An arginine projected from a helix of ribosome-binding factor A, from Clostridia, offering a binder both a charged tip and a hydrocarbon stem. The site continued from this helix across strands and loops to the target's C-terminal helix.

Target sequence: MGYRANRLGEEIKRIVTDLLRTEIKDPRISPFTTVTEVDVSKDLRYAKIYVSVLGEREEQQRTLEGLQNASGFIRSELGKQIRLRYNPEITFCLDSSIQHGLKINQILHDLAKEQE

Starting minibinder, 69 residues in two helices: SRLEREIADIRRQIRIYRRILARLQADLADPAHAGEARQLRADIRLARIYIANRQGSLGRFQRRLRALQ

Predicted structure:
């Protein structure tokens, strides 16, 4: 049972990562978003999807809102790609503090200036 | 093709995050940044997560492309 939950979490992580790249176009969602962890309940009915969003708190909150708005679509896509009897309910949560991403974001901006 | 464009973009992003990782690692090794070591290690872990996720996507998208050929 724990093995199935861990395996499902890994599958959800891969699918959501790819959906964010190609299918989800909500402008509230920062392009500097990545899934860091998926925690699936033992009964496989619930999945918490943790995301990292580089940037300020406001951008992080807008991204969370966009992900929550897309949750129905994401859940539907999970059901199509994972042959489960019952699709899990999904919830998006912010991972890591703003401090964890601030230096990365600054370096990213510095690198963009060097390309110009 | 669109899939080829996505693969190229993923590769570009991996290169960018690898440069970020290298700079963070250099800062961690610099005594002038000793007071920031905990934060630098956290940022290094995060940069590695960004890279690993994109490497996974790259492999999956490359397999999709081969399947169409």
């Amino acid at each position: 049972m724990g093995y199935r939950a861990n395996r499902l979490g890994e599958e959800i992580k891969r699918i959501v990562t790819d959906l964010l790249r190609t299918e989800i176009k909500d402008p509230r969602i920062s392009p500097f978003t990545t899934v860091t962890e998926v925690d699936v309940s033992k009964d496989l009915r619930y999945a918490k999807i943790y995301v990292s969003v580089l940037g300020e708190r406001e951008e992080q909150q807008r991204t969370l809102e966009g992900l929550q708005n897309a949750s129905g679509f994401i859940r539907s896509e999970l059901g199509k790609q994972i042959r489960l009897r019952y699709n899990p309910e999904i919830t998006f949560c912010l991972d890591s503090s703003i401090q964890h991403g601030l230096k990365i974001n600054q370096i990213l901006h510095d690198l963009a200036k060097e390309q110009e | 093709s669109r899939l080829e464009r996505e693969i190229a973009d993923i590769r570009r992003q991996i290169r960018i995050y690898r440069r970020i990782l290298a700079r963070l690692q250099a800062d961690l090794a610099d005594p002038a940044h000793a007071g920031e070591a905990r934060q630098l290690r956290a940022d290094i872990r995060l940069a590695r997560i960004y890279i690993a996720n994109r490497q996974g996507s790259l492999g999956r998208f490359q397999r999709r492309l081969r399947a169409l050929q």

All structures and outcomes described here were predicted by computation, and none was tested in the laboratory. Each round made replacements in the reference, the best binder up to that point.

## Round 1: I10E/R60L

With I10E/R60L present, the binder's hold was predicted to loosen. On its first helix, I10 had rested against that arginine, target R21, and E10 formed a salt bridge there instead. On its second, L60 touched target D18 but could not keep R60's salt bridge. Either exchange could have been responsible.

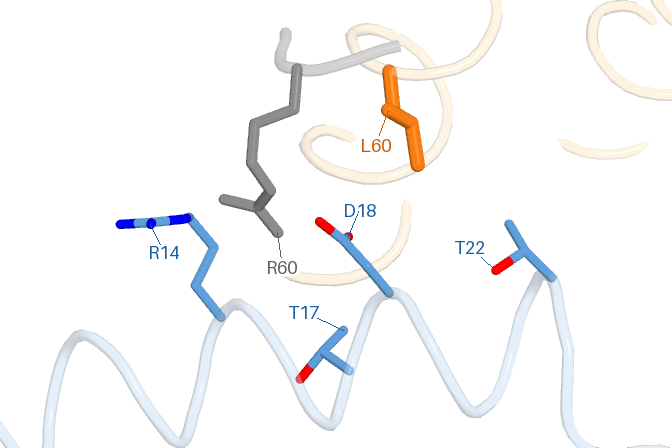
R60L near target R14, T17, D18 and T22, with the old side chain gray, the new one orange and target residues blue. Here and below, any dashes link polar atoms that lie close in one sampled model; the text follows the consensus of the predictions, so the two can differ.

## Round 2: R64E

R64E left a much weaker binder in the model. R64, late in the second helix, had paired with target D18, whereas E64 found no lasting partner. The reversal probably turned attraction into repulsion.

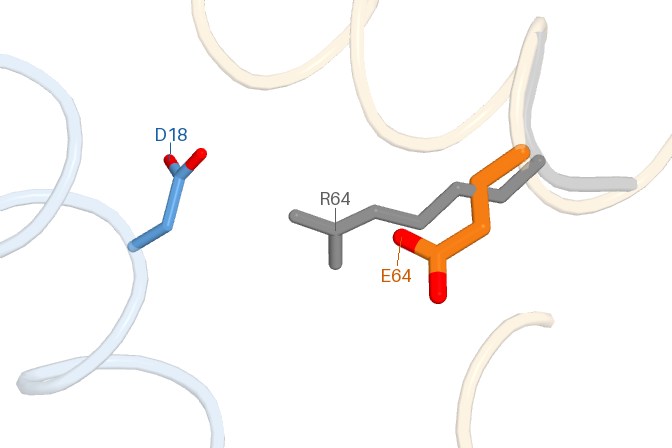
R64E and target D18.

## Round 3: Y50R

Variant Y50R behaved computationally as a severely compromised binder. Midway along the second helix, Y50 had lain against target F32, T34, S52 and L54. Arginine still made hydrogen bonds but packed against only T34 and L54, and binder R64 lost its salt bridge. A flexible, charged chain apparently suited this patch less than a ring.

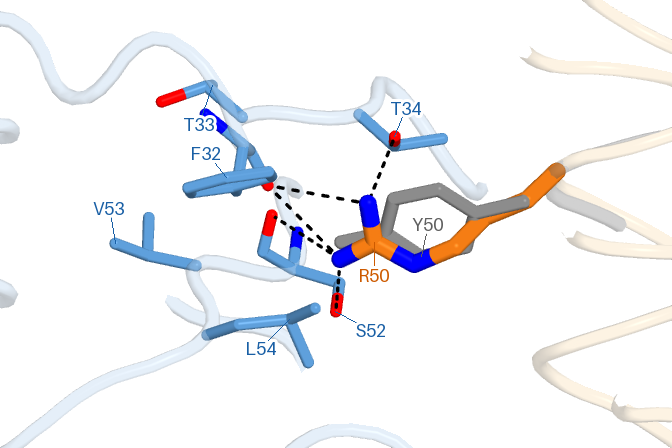
Y50R among target F32, T34, S52 and L54.

## Round 4: R2E/L24Y

In predicted binding, the R2E/L24Y variant was greatly impaired. On the first helix, R2 had been near the like charge of target K25, and L24 had nestled against target K103 and I107. The variant could not be placed reliably, so crowding by tyrosine remained a conjecture, inseparable from the charge reversal.

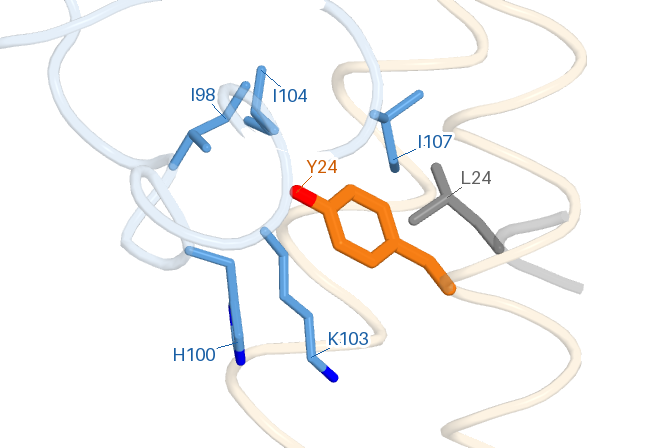
L24Y beside target K103, I104 and I107.

## Round 5: I49A/R60G

Introduced into the reference, I49A/R60G produced a large loss in computed binding. I49 had touched target T36, and R60 had engaged target R14 and D18. No dependable arrangement emerged. Both replacements removed contact surface, and glycine may also have destabilized the second helix.

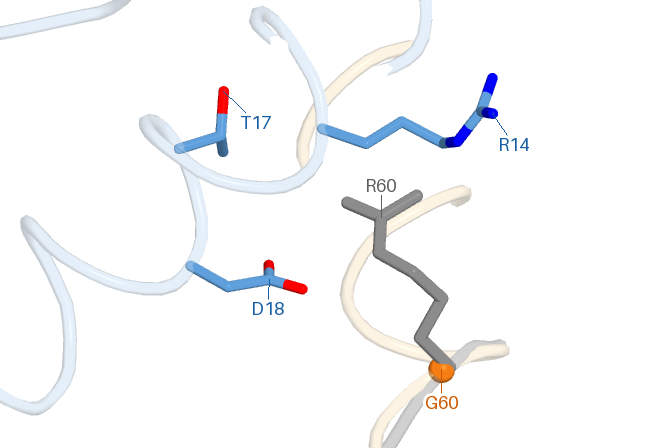
R60G, overlaid on the reference pose, near target R14, T17 and D18.

## Round 6: L46I

With L46I in place, the modelled grip loosened. Leucine on the second helix had reached target I104, while isoleucine met target S52 instead. Since the two are equal in size and both hydrophobic, shape seemed to matter.

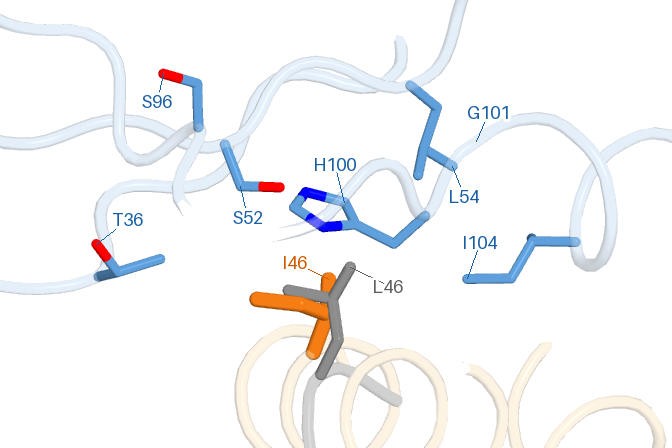
L46I with target S52, L54 and I104.

## Round 7: L46Y

L46Y left the binder far weaker by prediction. Leucine's contact with target I104 gave way to an uncertain binding geometry. The larger, rigid ring may not have fitted the space.

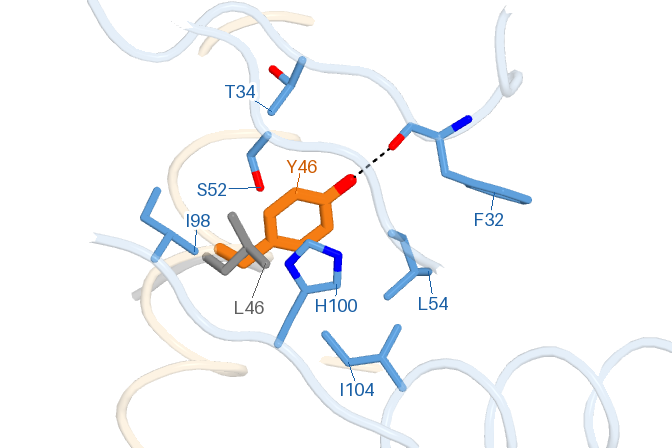
L46Y among target F32, L54, I98 and I104.

## Round 8: L46D

Variant L46D was modelled as a badly compromised binder, and its position on the target was unresolved. Putting a short carboxylate where leucine had met target I104 would presumably sacrifice hydrophobic contact and partly bury a charge.

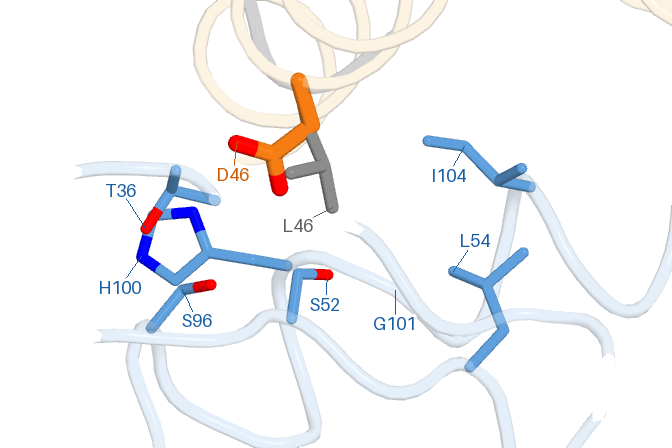
L46D, overlaid on the reference pose, with target S52, L54 and I104.

## Round 9: D43I

Computed binding of the D43I variant was sharply impaired. D43, on the second helix, had sat against target K103 and I104. No trustworthy complex was available to explain the loss, although a small polar group may have suited the lysine's surroundings better.

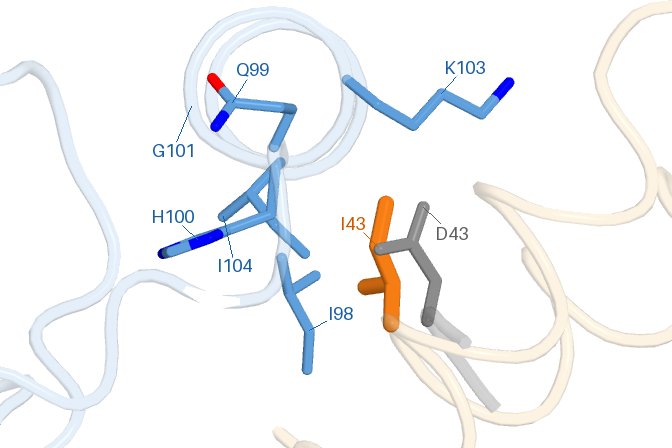
D43I near target G101, K103 and I104.

## Round 10: E6W

Introduced into the reference, still the starting design, E6W produced a predicted gain in binding. Early in the first helix, glutamate had touched target T22, and tryptophan covered both T22 and E23. Binder Y17 also gained contact with target F32. The broad ring probably helped, as might removing an acid near target E23. E6W was carried forward.

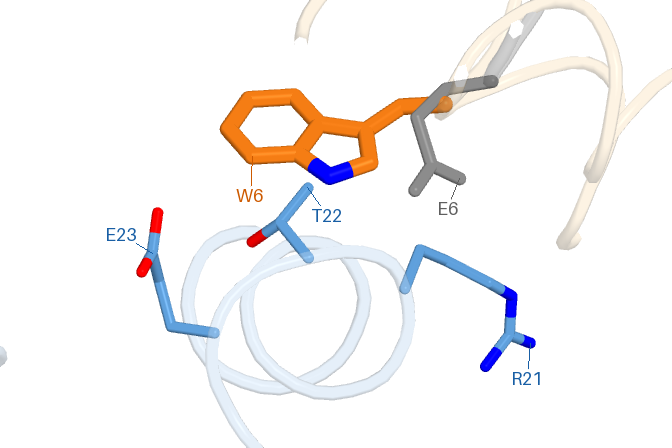
E6W beside target R21, T22 and E23.

## Round 11: Y50H

Once Y50H was added, the binder's hold was expected to tighten. Histidine gave up tyrosine's contacts with target F32, stayed against T34, S52 and L54, and hydrogen-bonded to both T34 and S52. Meanwhile, binder I16 reached target F32. A compact polar ring appeared well matched to the two strand hydroxyls, and E6W/Y50H became the reference.

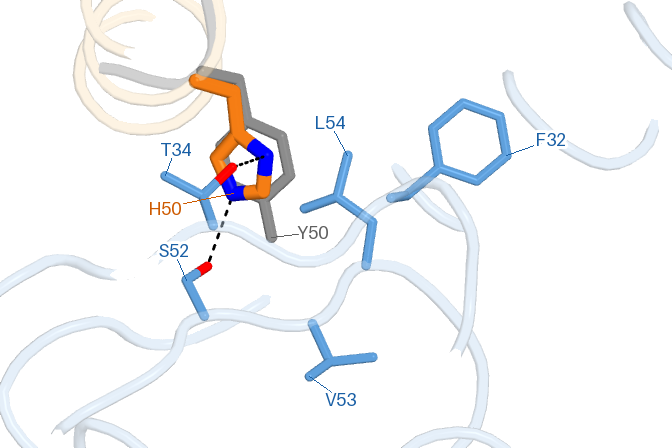
Y50H among target F32, T34, S52 and L54.

## Round 12: H50N/F61V

H50N/F61V left a far weaker predicted binder. N50 retained only the hydrogen bond to target T34. Farther along the second helix, F61 had spanned target D18, R21 and T22, but valine merely grazed T22. Losing either ring's packing could have accounted for the decline.

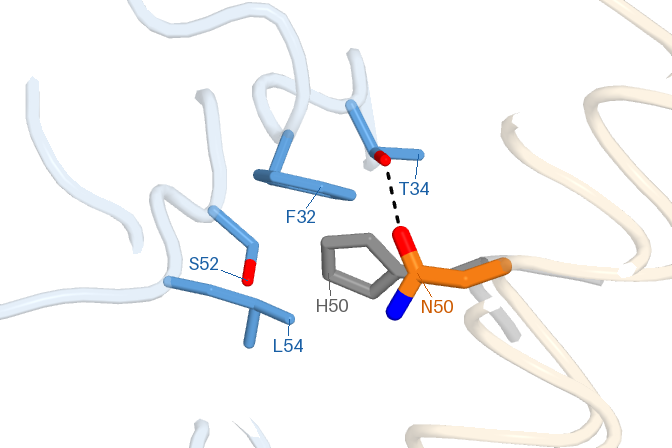
H50N with target T34, S52 and L54.

## Round 13: Q13M

Variant Q13M behaved in the model about like the reference and was not retained. On the first helix, methionine settled against target P31 and F32, which glutamine had only brushed. However, binder R54 lost hydrogen bonds to target T33 and T34, perhaps offsetting the added packing.

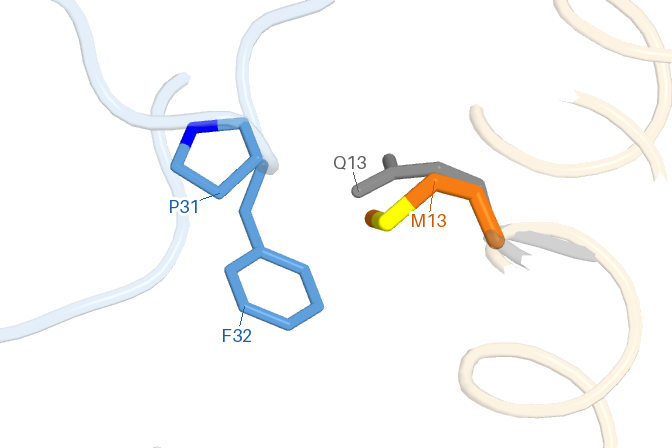
Q13M beside target P31 and F32.

## Round 14: Q13I/L46K

In modelled affinity, the Q13I/L46K variant was heavily impaired. I13 made no persistent contact, losing even glutamine's light touch. L46 had lain against target L54, I98 and H100 in this reference, whereas lysine only skimmed S52, L54 and Q99. A poor fit for charge agreed with L46D, though the replacements were not separated.

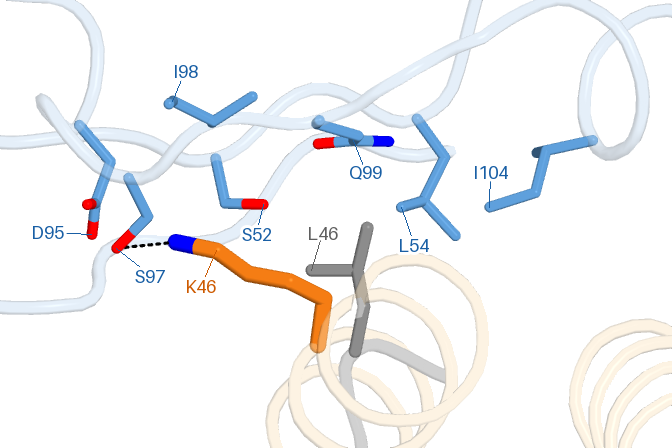
L46K near target S52, L54, I98 and Q99.

## Round 15: I10D

Placed in the reference, I10D produced a large predicted loss in binding. Packing against target R21 became a salt bridge, while binder I16 and Y17 lost contact with target F32. As with E10 earlier, an ion pair seemed a poor substitute for a hydrophobic side chain.

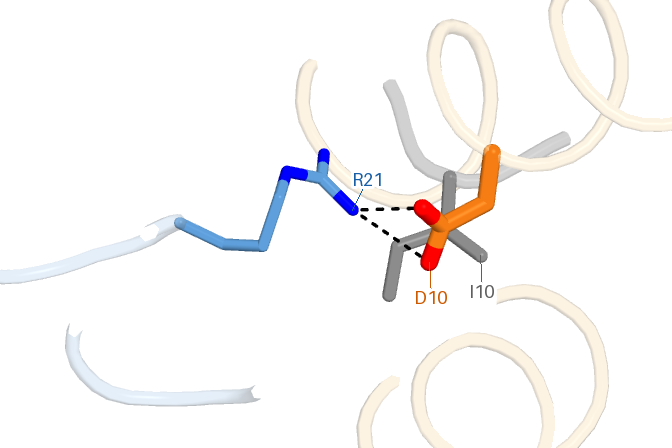
I10D and target R21.

## Round 16: Q13M/N53S

With Q13M/N53S present, the computed hold tightened. M13 again covered target P31 and F32. On the second helix, N53 had engaged target T17, T34 and the V35 backbone; the shorter serine hydrogen-bonded to target R21 instead, as did binder S57. Because Q13M alone had changed little, N53S appeared decisive, possibly in cooperation with methionine. Both were carried forward.

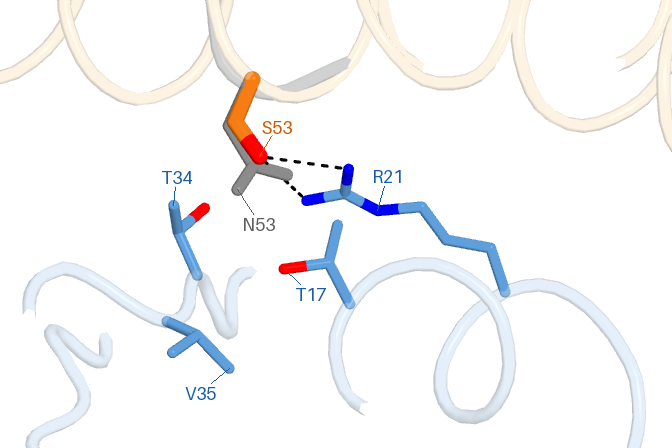
N53S among target T17, R21, T34 and V35.

## Round 17: D27E

D27E left a binder predicted to be about equally good, and the reference was kept. Late in the first helix, either acid leaned on target K103 and formed a salt bridge with it. The flexible lysine presumably accommodated the extra methylene.

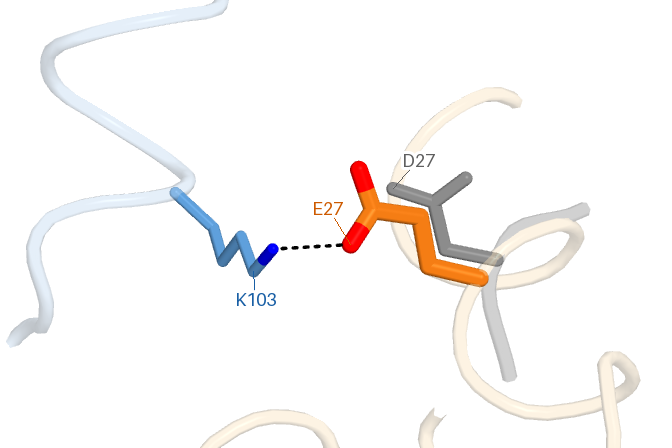
D27E and target K103.

## The resulting design

The best design was E6W/Q13M/Y50H/N53S, predicted to bind far better than the start, with a confidently modelled interface.

Final sequence: SRLERWIADIRRMIRIYRRILARLQADLADPAHAGEARQLRADIRLARIHIASRQGSLGRFQRRLRALQ

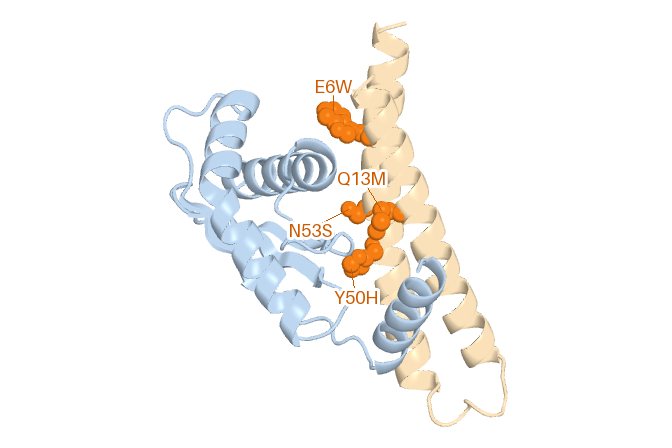
The final complex, with the target pale blue, the binder pale orange and side chains that differ from the start as orange spheres.

The predictions favored a compact polar ring at binder position 50, facing target T34 and S52, and leucine at 46, against target L54, I98 and I104. Around target R21 to E23, they favored a broad aromatic at binder position 6, a hydrophobic residue at 10 and serine at 53, accompanied by methionine at 13 over target P31 and F32. They also supported keeping binder D43 and R64, although R64's salt bridge was absent from the final model. Evidence for binder R60 and F61, near target D18, came only from paired replacements, and either acid served at position 27.

The binder changes to avoid, on these predictions, were acids at 10 or 64, isoleucine at 43, arginine at 50, and charge, aromatic bulk or altered branching at 46.